# Side-chain changes in a nanobody modelled against a MaoC family dehydratase

The starting design is a 122-residue nanobody (VHH) that lies along a strand of its target, a MaoC family dehydratase from Pseudomonadota, and covers the neighbouring helices.

Target sequence: MKAGDVIGPVKVDGIPTQTIRAWSGFLADPNPIHLDPAAVAAIGLGNQVISQGPLNLAIVMNLLTSNLGKVQIEQLESRFVGNVFAAEPLIAQGRICAVENDRVTCEATLEAEGRGPVITCTATLRVVP

Starting nanobody sequence: QVQLQESGGGLVQPGGSLTLSCAASGYTDSIDLIGWFRQAPGKENEGVAAIRIGSGIMTYADSVKGRFTISRDNAKDTVYLRMNSLKPEDTAIYYCASFVDDYGEGILTIYWGQGTQVTVSS

The two are predicted to dock like this:
Amino acid sequence: MKAGDVIGPVKVDGIPTQTIRAWSGFLADPNPIHLDPAAVAAIGLGNQVISQGPLNLAIVMNLLTSNLGKVQIEQLESRFVGNVFAAEPLIAQGRICAVENDRVTCEATLEAEGRGPVITCTATLRVVP
Amino acid sequence: QVQLQESGGGLVQPGGSLTLSCAASGYTDSIDLIGWFRQAPGKENEGVAAIRIGSGIMTYADSVKGRFTISRDNAKDTVYLRMNSLKPEDTAIYYCASFVDDYGEGILTIYWGQGTQVTVSS
Repeated sequence: MKAGDVIGPVKVDGIPTQTIRAWSGFLADPNPIHLDPAAVAAIGLGNQVISQGPLNLAIVMNLLTSNLGKVQIEQLESRFVGNVFAAEPLIAQGRICAVENDRVTCEATLEAEGRGPVITCTATLRVVP
Repeated sequence: QVQLQESGGGLVQPGGSLTLSCAASGYTDSIDLIGWFRQAPGKENEGVAAIRIGSGIMTYADSVKGRFTISRDNAKDTVYLRMNSLKPEDTAIYYCASFVDDYGEGILTIYWGQGTQVTVSS
């Protein structure tokens, strides 16, 4: 792999509501926007629960590990720029920014189909022998 | 910057036990949540167990509840995963991860360890 290499784009099936509920429990995050569609409707954001930031980043991690072979993610820094709703199809894509020995720097995005980017990230990876 | 180092993986028979450890160093006071994730061959990364640092709440995936125990020593820089009644489906690379949430900036940073292999096979 080399700087400028593209990762994806890969279409990602929408996140099931049960996955979002499991992650709310795992993160100890009781915010009702992850659990109750009525709570999302009450703030004017539609009728589907909203996925958590860490769950959205797990999708990005899967893109990187599935497409780059033997790599280890050391750090993933993200900025949340939009909400991800249950069952919403997503597009994941990335680009190699730098390769220095066994260290790789990438950028990646998660995009809601038809709505644009929802997450932008940078990642630091190590090539595993 | 946070650095994480896992240890304690290995080969074990079904029904056996292992304890994983995760040593954290660097700016560890900024960690909001620390826990264990795993990735089996051909599977997606999944959360296993976590501790939210502020509240001390411990959480578990349904698939490990009652079999795995997460704990943190009094020094707050080492987290353990005690795994009992291991099954072949627990076979995976286990990663320690720490979450640093800069809420006011809309930034979440995840630091990962290098992983430790757990293999449950007869």

Numbering is sequential along each chain and follows no antibody scheme. All structures and binding outcomes here are computed, and none is measured.

The binder's CDR3 and adjoining framework pair with the target strand through backbone hydrogen bonds: binder Gly106, Leu108, Ile110 and Trp112 bond to target Phe80, Ser78, Leu76 and Glu74, respectively. Binder Leu108, Ile110 and Trp112 also reach a helical surface formed by target Pro54, Leu57 and Met61. At a second patch, binder Leu33, Phe37, Ala50, Arg52, Ile57 and Thr59 gather around target Gly25 to Ala28.

Every change is made in the binder. Each design is built on and compared with the reference, the best design up to that point.

## 1. p.Met58Lys

Once p.Met58Lys is made, the predicted interaction with the target is about as strong as in the starting design. Neither methionine nor lysine at this CDR2 position keeps up a contact with the target, which probably explains why the added charge matters so little. The starting design remains the reference.

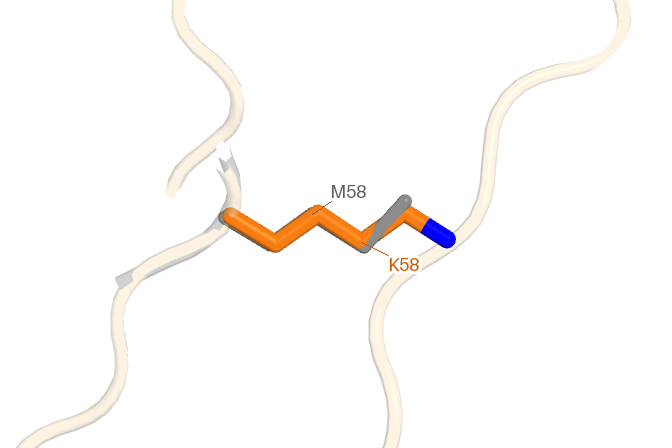
Close-up of p.Met58Lys, with the old side chain gray and the new one orange; target residues, blue in these close-ups, are too distant to be drawn here. Only one of the repeated predictions is pictured each time, with dashes for its possible hydrogen bonds; the text goes by what most predictions agree on, which may be fewer bonds.

## 2. p.Tyr103Arg and p.Gly106Arg

The predicted binding outcome for p.Tyr103Arg with p.Gly106Arg is a gain over the reference. Binder Arg106 keeps the backbone pairing that glycine makes with target Phe80, adds a side-chain hydrogen bond to that residue's backbone, and rests against it. Binder Arg103 grazes target Asp29, whereas the tyrosine has no lasting contact. Binder Leu108 also gains target Gly53, while contacts with target Trp23 and Asn62 lapse.

A long hydrogen-bond donor plausibly secures this end of the paired strands, although the two changes share the credit. Both are carried forward in the new reference.

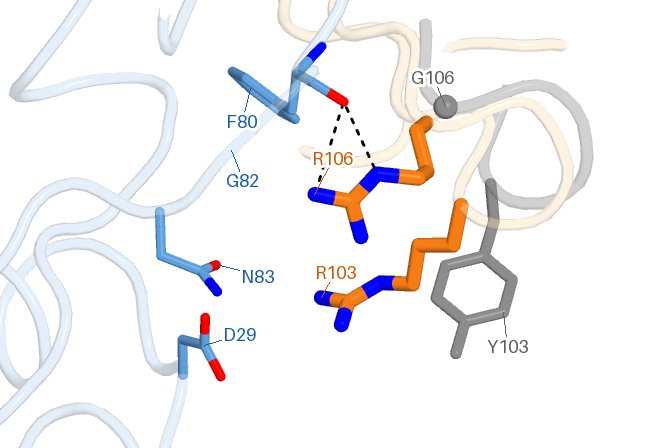
Close-up of p.Gly106Arg and p.Tyr103Arg with target Asp29, Phe80, Gly82 and Asn83.

## 3. p.Leu33Asp

With p.Leu33Asp, the interface is likely far weaker than that of the reference. In CDR1, binder Leu33 lies against target Leu27, and aspartate gives up this contact. Binder Ile57 also leaves target Ala28, and new hydrogen bonds to target Ala28 and Arg79 do not compensate. A short, charged side chain appears ill suited to covering a hydrophobic helix residue. The change is dropped.

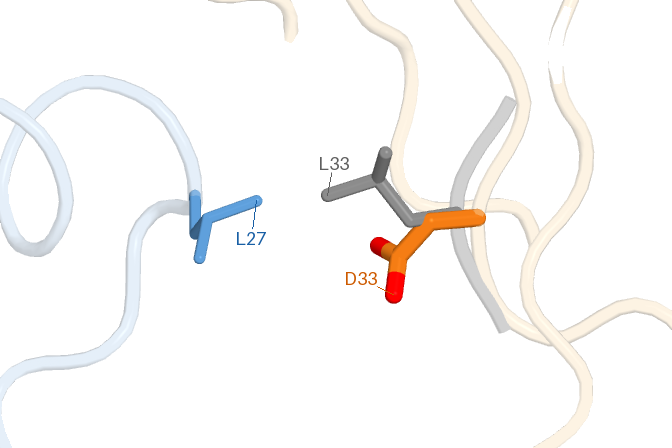
Close-up of p.Leu33Asp with target Leu27.

## 4. p.Thr59Val and p.Ile107Asp

Two changes are made to the binder, p.Thr59Val and p.Ile107Asp, and the computed outcome for binding is a steep decline. Valine still touches target Phe26 but lacks the hydroxyl with which binder Thr59 bonds to its backbone. Binder Asp107 forms a salt bridge with target Arg79, replacing the packing of isoleucine against both Glu77 and Arg79. The charge pair may be poor compensation for the lost hydrogen bond and packing, but the cost cannot be assigned to either change. Neither is kept.

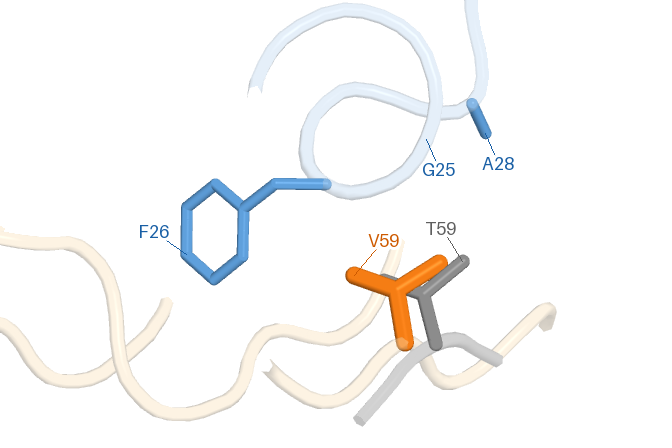
Close-up of p.Thr59Val with target Gly25, Phe26 and Ala28.

## 5. p.Ile107Leu

The modelled effect of p.Ile107Leu on binding is detrimental. Leucine keeps the contact with target Glu77 but loses Arg79, which instead forms a salt bridge and a hydrogen bond with binder Glu105. Isoleucine branches next to the backbone, a shape that favors strands and may let it span both target side chains. The reference retains Ile107.

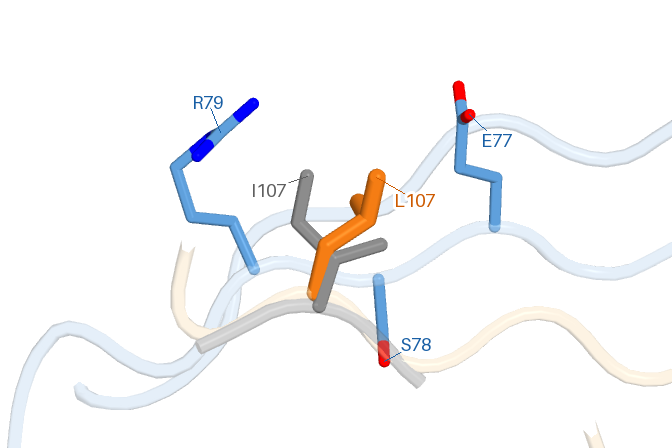
Close-up of p.Ile107Leu with target Glu77, Ser78 and Arg79.

## 6. p.Arg52Trp and p.Phe99Tyr

Once p.Arg52Trp and p.Phe99Tyr are made, the predicted interaction is severely undermined. Binder Trp52 preserves the arginine's hydrogen bond to the backbone of target Leu27 and also leans on that residue. Binder Tyr99 meets target Pro54, as phenylalanine does. However, binder Leu33, Ile57 and Arg106 lose their packing against target Leu27, Ala28 and Phe80, respectively. The bulky indole may displace its neighbours, though the tyrosine's hydroxyl could also contribute. The pair is discarded.

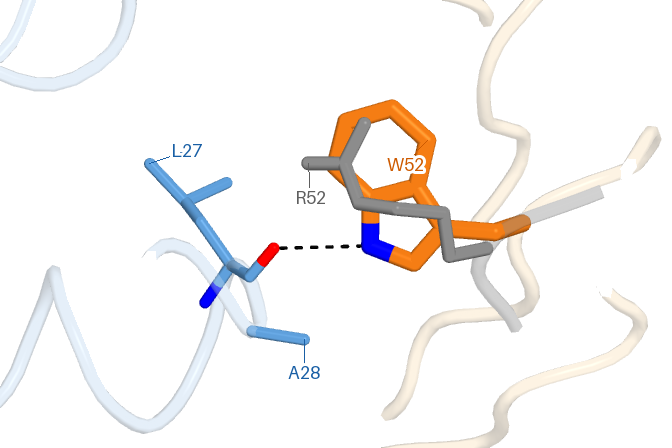
Close-up of p.Arg52Trp with target Leu27 and Ala28.

## 7. p.Arg106Ile

Relative to the reference, the computed binding outcome for p.Arg106Ile is a loss. Both hydrogen bonds from binder Arg106 to target Phe80 disappear, and isoleucine only brushes target Ser78, Arg79 and Phe80. Binder Leu108 and Thr109 also lose target Gly53 and Glu77, respectively. This suggests that the position needs the reach and polar tip of arginine more than hydrophobic bulk. Arg106 stays.

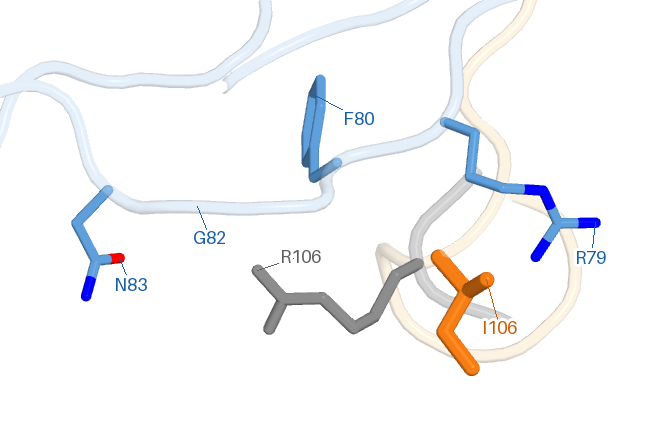
Close-up of p.Arg106Ile with target Arg79, Phe80, Gly82 and Asn83.

## 8. p.Arg52Phe and p.Tyr111Lys

With p.Arg52Phe and p.Tyr111Lys, the interface is expected to be much poorer than that of the reference. Binder Phe52 lies against target Leu27 and Ala28 but cannot donate the arginine's hydrogen bond. Binder Lys111 takes over the tyrosine's contact with target Gln75. As in design 6, binder Leu33, Ile57 and Arg106 lose packing. The repetition suggests that a ring at position 52 crowds this patch, but each ring comes with a second change, so the inference is tentative. Neither change is retained.

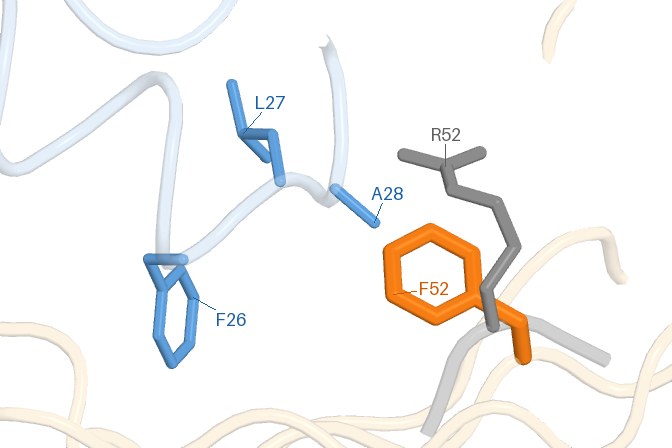
Close-up of p.Arg52Phe with target Phe26, Leu27 and Ala28.

## 9. p.Leu108Gln

The binder receives p.Leu108Gln, and the predicted outcome for binding is a decline. Binder Leu108 sits between helix and strand, touching target Gly53, Pro54, Leu57 and Phe80. Glutamine keeps Gly53, Phe80 and the hydrogen bonds to target Ser78, but loses Pro54 and Leu57. Its polar amide is probably a poor match for this hydrophobic pocket. The reference is unchanged.

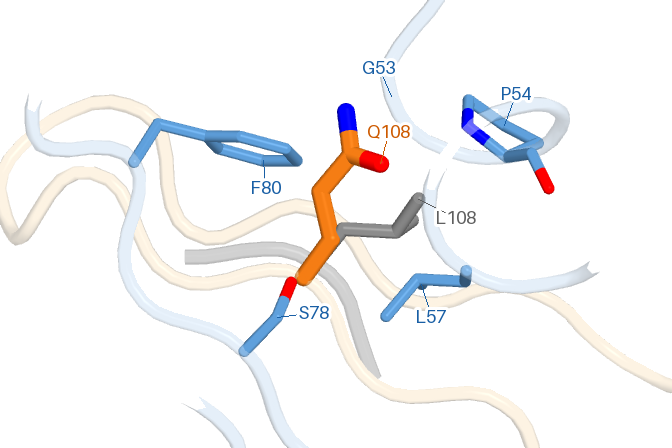
Close-up of p.Leu108Gln with target Gly53, Pro54, Leu57, Ser78 and Phe80.

## 10. p.Leu108Phe

The effect of p.Leu108Phe on predicted binding is unfavorable. Phenylalanine preserves the contacts with target Pro54, Leu57 and Phe80 and the bonds to Ser78, losing only Gly53. Hydrophobicity alone therefore seems insufficient, and a flat, rigid ring may fit the pocket less well than branched leucine. The change is not carried forward.

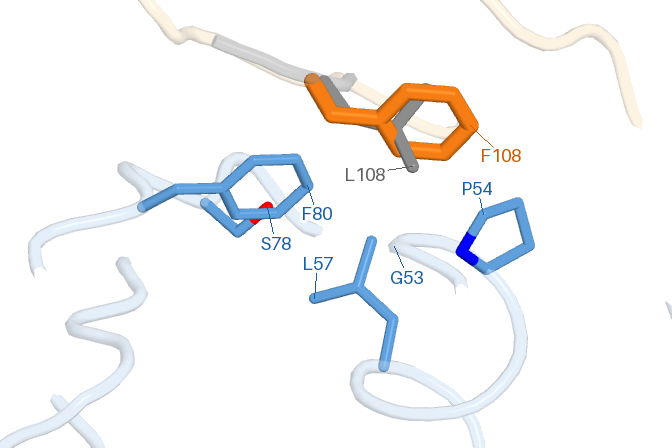
Close-up of p.Leu108Phe with target Gly53, Pro54, Leu57, Ser78 and Phe80.

## 11. p.Glu105Asp and p.Ile110Met

Once p.Glu105Asp and p.Ile110Met are made, the modelled interaction is preserved at roughly the reference level. Binder Asp105 makes a backbone hydrogen bond to target Arg79, which the glutamate only skims. Binder Met110 trades the isoleucine's contact with target Leu57 for one with Leu76, keeping its backbone pairing there. Both changes conserve chemical character and may simply be tolerated, although opposing effects could cancel. The reference stands.

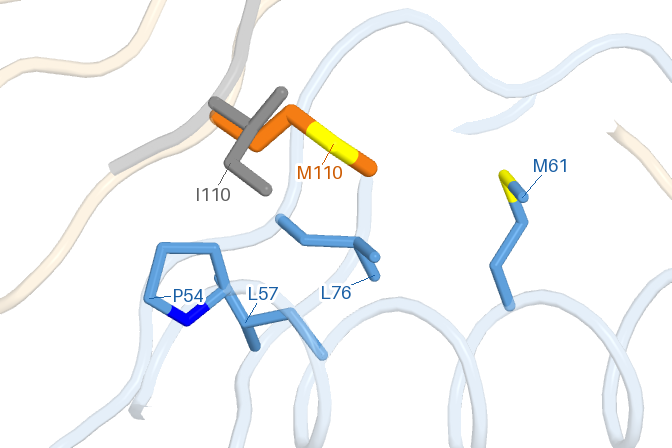
Close-up of p.Ile110Met with target Pro54, Leu57, Met61 and Leu76.

## 12. p.Thr109Ser and p.Tyr111Phe

For p.Thr109Ser with p.Tyr111Phe, the predicted binding outcome is a loss against the reference. Binder Thr109 rests on target Gln75 and Glu77, whereas serine, one methyl group smaller, makes only glancing contact with Leu76 and Glu77. Binder Phe111 meets target Gln75 as tyrosine does. Reduced packing at position 109 is the more visible explanation, but the missing tyrosine hydroxyl may also matter. Both changes are dropped.

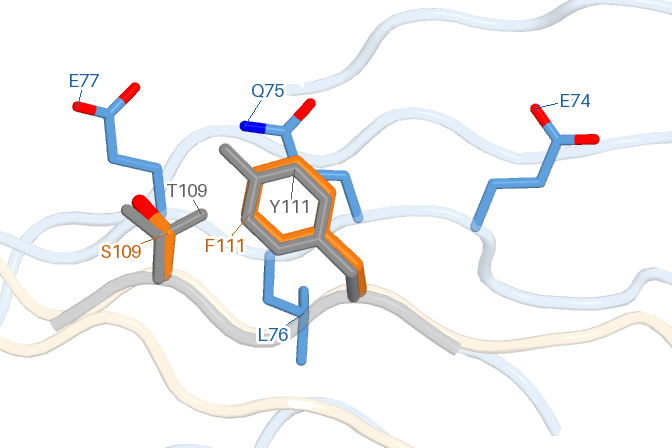
Close-up of p.Thr109Ser and p.Tyr111Phe with target Glu74, Gln75, Leu76 and Glu77.

## 13. p.Ile110Val

With p.Ile110Val, the interface is likely about equal to that of the reference. The shorter valine no longer reaches target Leu57 but keeps the backbone bond to Leu76. Together with design 11, this suggests that strand pairing matters more at binder position 110 than the exact hydrophobic side chain. The reference keeps isoleucine.

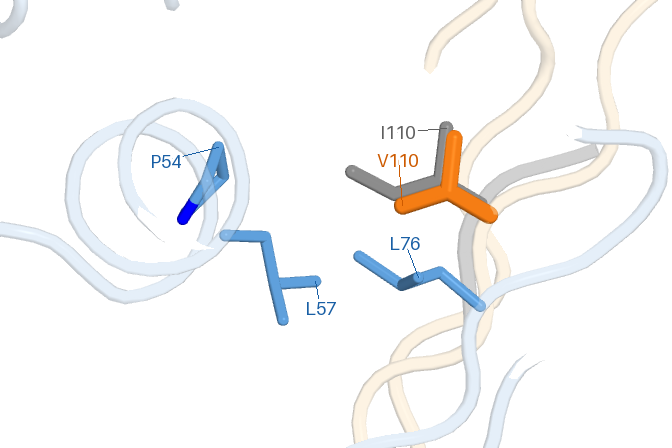
Close-up of p.Ile110Val with target Pro54, Leu57 and Leu76.

## 14. p.Phe99Met and p.Ile107Leu

The changes p.Phe99Met and p.Ile107Leu are introduced together, and the expected outcome for binding is a decline. Flexible Met99 in the binder retains target Pro54 and adds Leu27, while binder Leu107 again holds target Glu77 but not Arg79. Because p.Ile107Leu alone is unfavorable in design 5, it may account for this result, and the methionine does not rescue it. Neither is adopted.

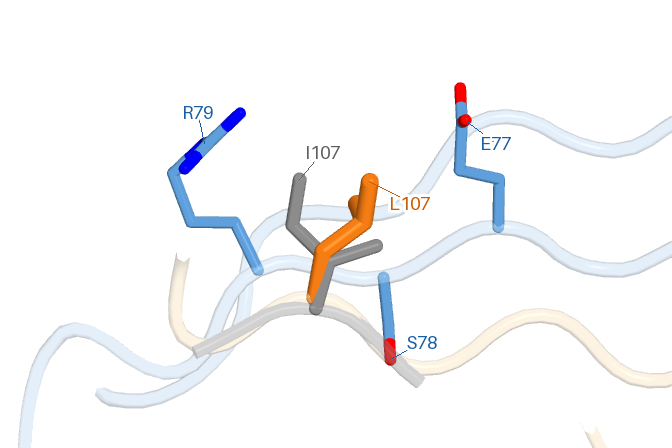
Close-up of p.Ile107Leu with target Glu77, Ser78 and Arg79.

## 15. p.Ile34Thr

The computed effect of p.Ile34Thr on binding is favorable. Neither side chain at this CDR1 position has a persistent target contact, and the only gain is a backbone hydrogen bond from binder Gln114 to target Gln72. That bond also appears in several poorer designs, so the contacts do not explain the result. An indirect effect on the neighbouring binder Leu33 is conceivable. The change is carried forward in a new reference.

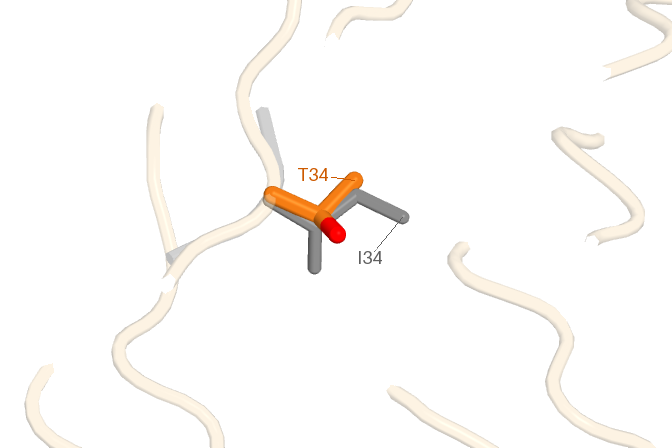
Close-up of p.Ile34Thr, with no target residue near enough to be drawn.

## 16. p.Arg106Pro

Once p.Arg106Pro is made, the predicted interaction is greatly weakened. Proline retains a backbone pairing with target Phe80 but loses the arginine's additional hydrogen bond, and a new salt bridge between binder Glu105 and target Arg79 does not make up for it. Like isoleucine, proline has no side-chain donor, and its ring may also strain the paired backbone. Arg106 is retained.

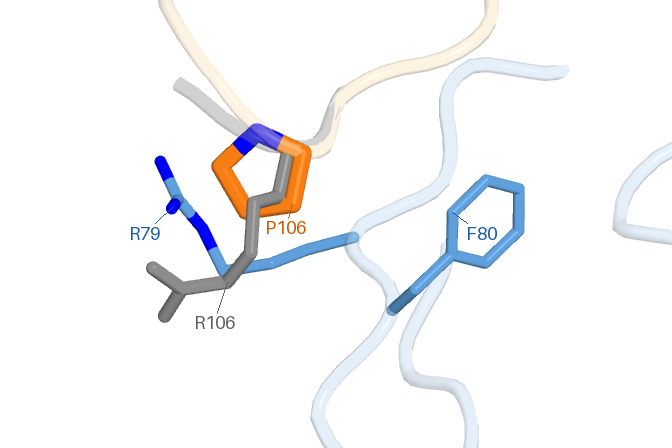
Close-up of p.Arg106Pro with target Arg79 and Phe80.

## 17. p.Leu33Gly

The modelled binding outcome for p.Leu33Gly is a large loss relative to the reference. Removing the side chain abolishes the contact with target Leu27, and binder Thr59, Phe99 and Leu108 lose target Ala28, Pro54 and Gly53, respectively. Since glycine, like aspartate, is very costly, the common cause is probably the missing hydrophobic side chain, which may also support nearby contacts. Leu33 stays.

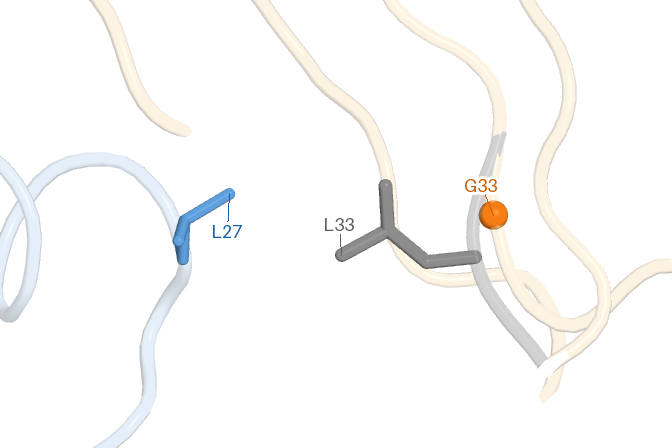
Close-up of p.Leu33Gly with target Leu27.

## 18. p.Leu108Tyr

With p.Leu108Tyr, the interface is likely much weaker than that of the reference. Tyrosine keeps all the leucine's contacts, and only the distant bond from binder Gln114 to target Gln72 is lost, so the contacts do not account for so large a drop. A larger ring bearing a hydroxyl may combine the drawbacks of phenylalanine's shape and glutamine's polarity. The change is discarded.

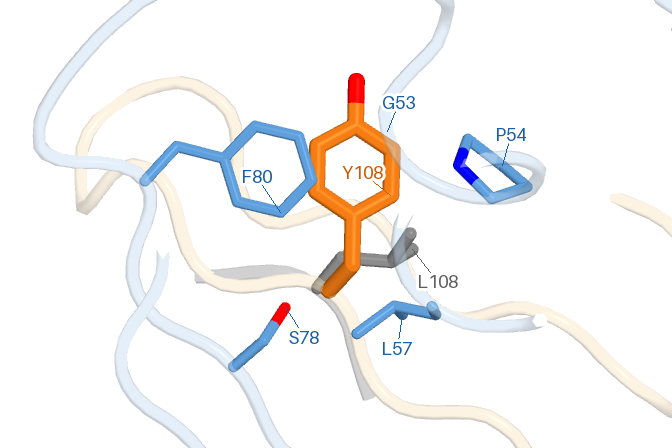
Close-up of p.Leu108Tyr with target Gly53, Pro54, Leu57, Ser78 and Phe80.

## The final design and what the target favors

The best design overall is design 15, carrying p.Ile34Thr, p.Tyr103Arg and p.Gly106Arg. It is predicted to bind far better than the starting design, and its interface is modelled with moderate confidence.

Final nanobody sequence: QVQLQESGGGLVQPGGSLTLSCAASGYTDSIDLTGWFRQAPGKENEGVAAIRIGSGIMTYADSVKGRFTISRDNAKDTVYLRMNSLKPEDTAIYYCASFVDDRGERILTIYWGQGTQVTVSS

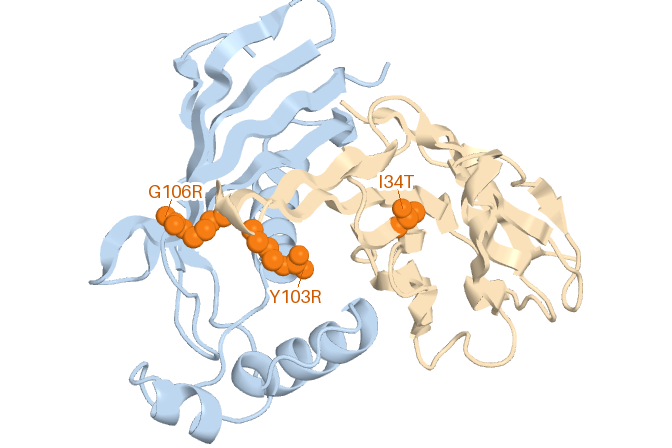
The final complex, with the target pale blue, the binder pale orange and the side chains that differ from the start as orange spheres.

The predictions favor a binder that pairs its backbone with the target strand from Gln72 to Phe80. Along this stretch, they favor arginine at binder position 106 to bond with target Phe80, isoleucine at 107 to span target Glu77 and Arg79, and leucine at 108 to fill the pocket beside target Pro54 and Leu57. Position 110 accepts valine and, in a paired change, methionine.

At the helical patch, they favor binder Leu33 against target Leu27. Evidence from paired changes also supports keeping binder Arg52 and Thr59, which bond to the backbone of target Leu27 and Phe26, and Thr109 with Tyr111 on the strand. Binder Thr34 helps for reasons the contacts leave open.

The predictions disfavor glycine or aspartate at binder position 33, isoleucine or proline at 106, leucine at 107, glutamine or the tested aromatics at 108 and, less certainly, rings at 52. In these models, a new salt bridge to target Arg79 does not offset lost packing or hydrogen bonds.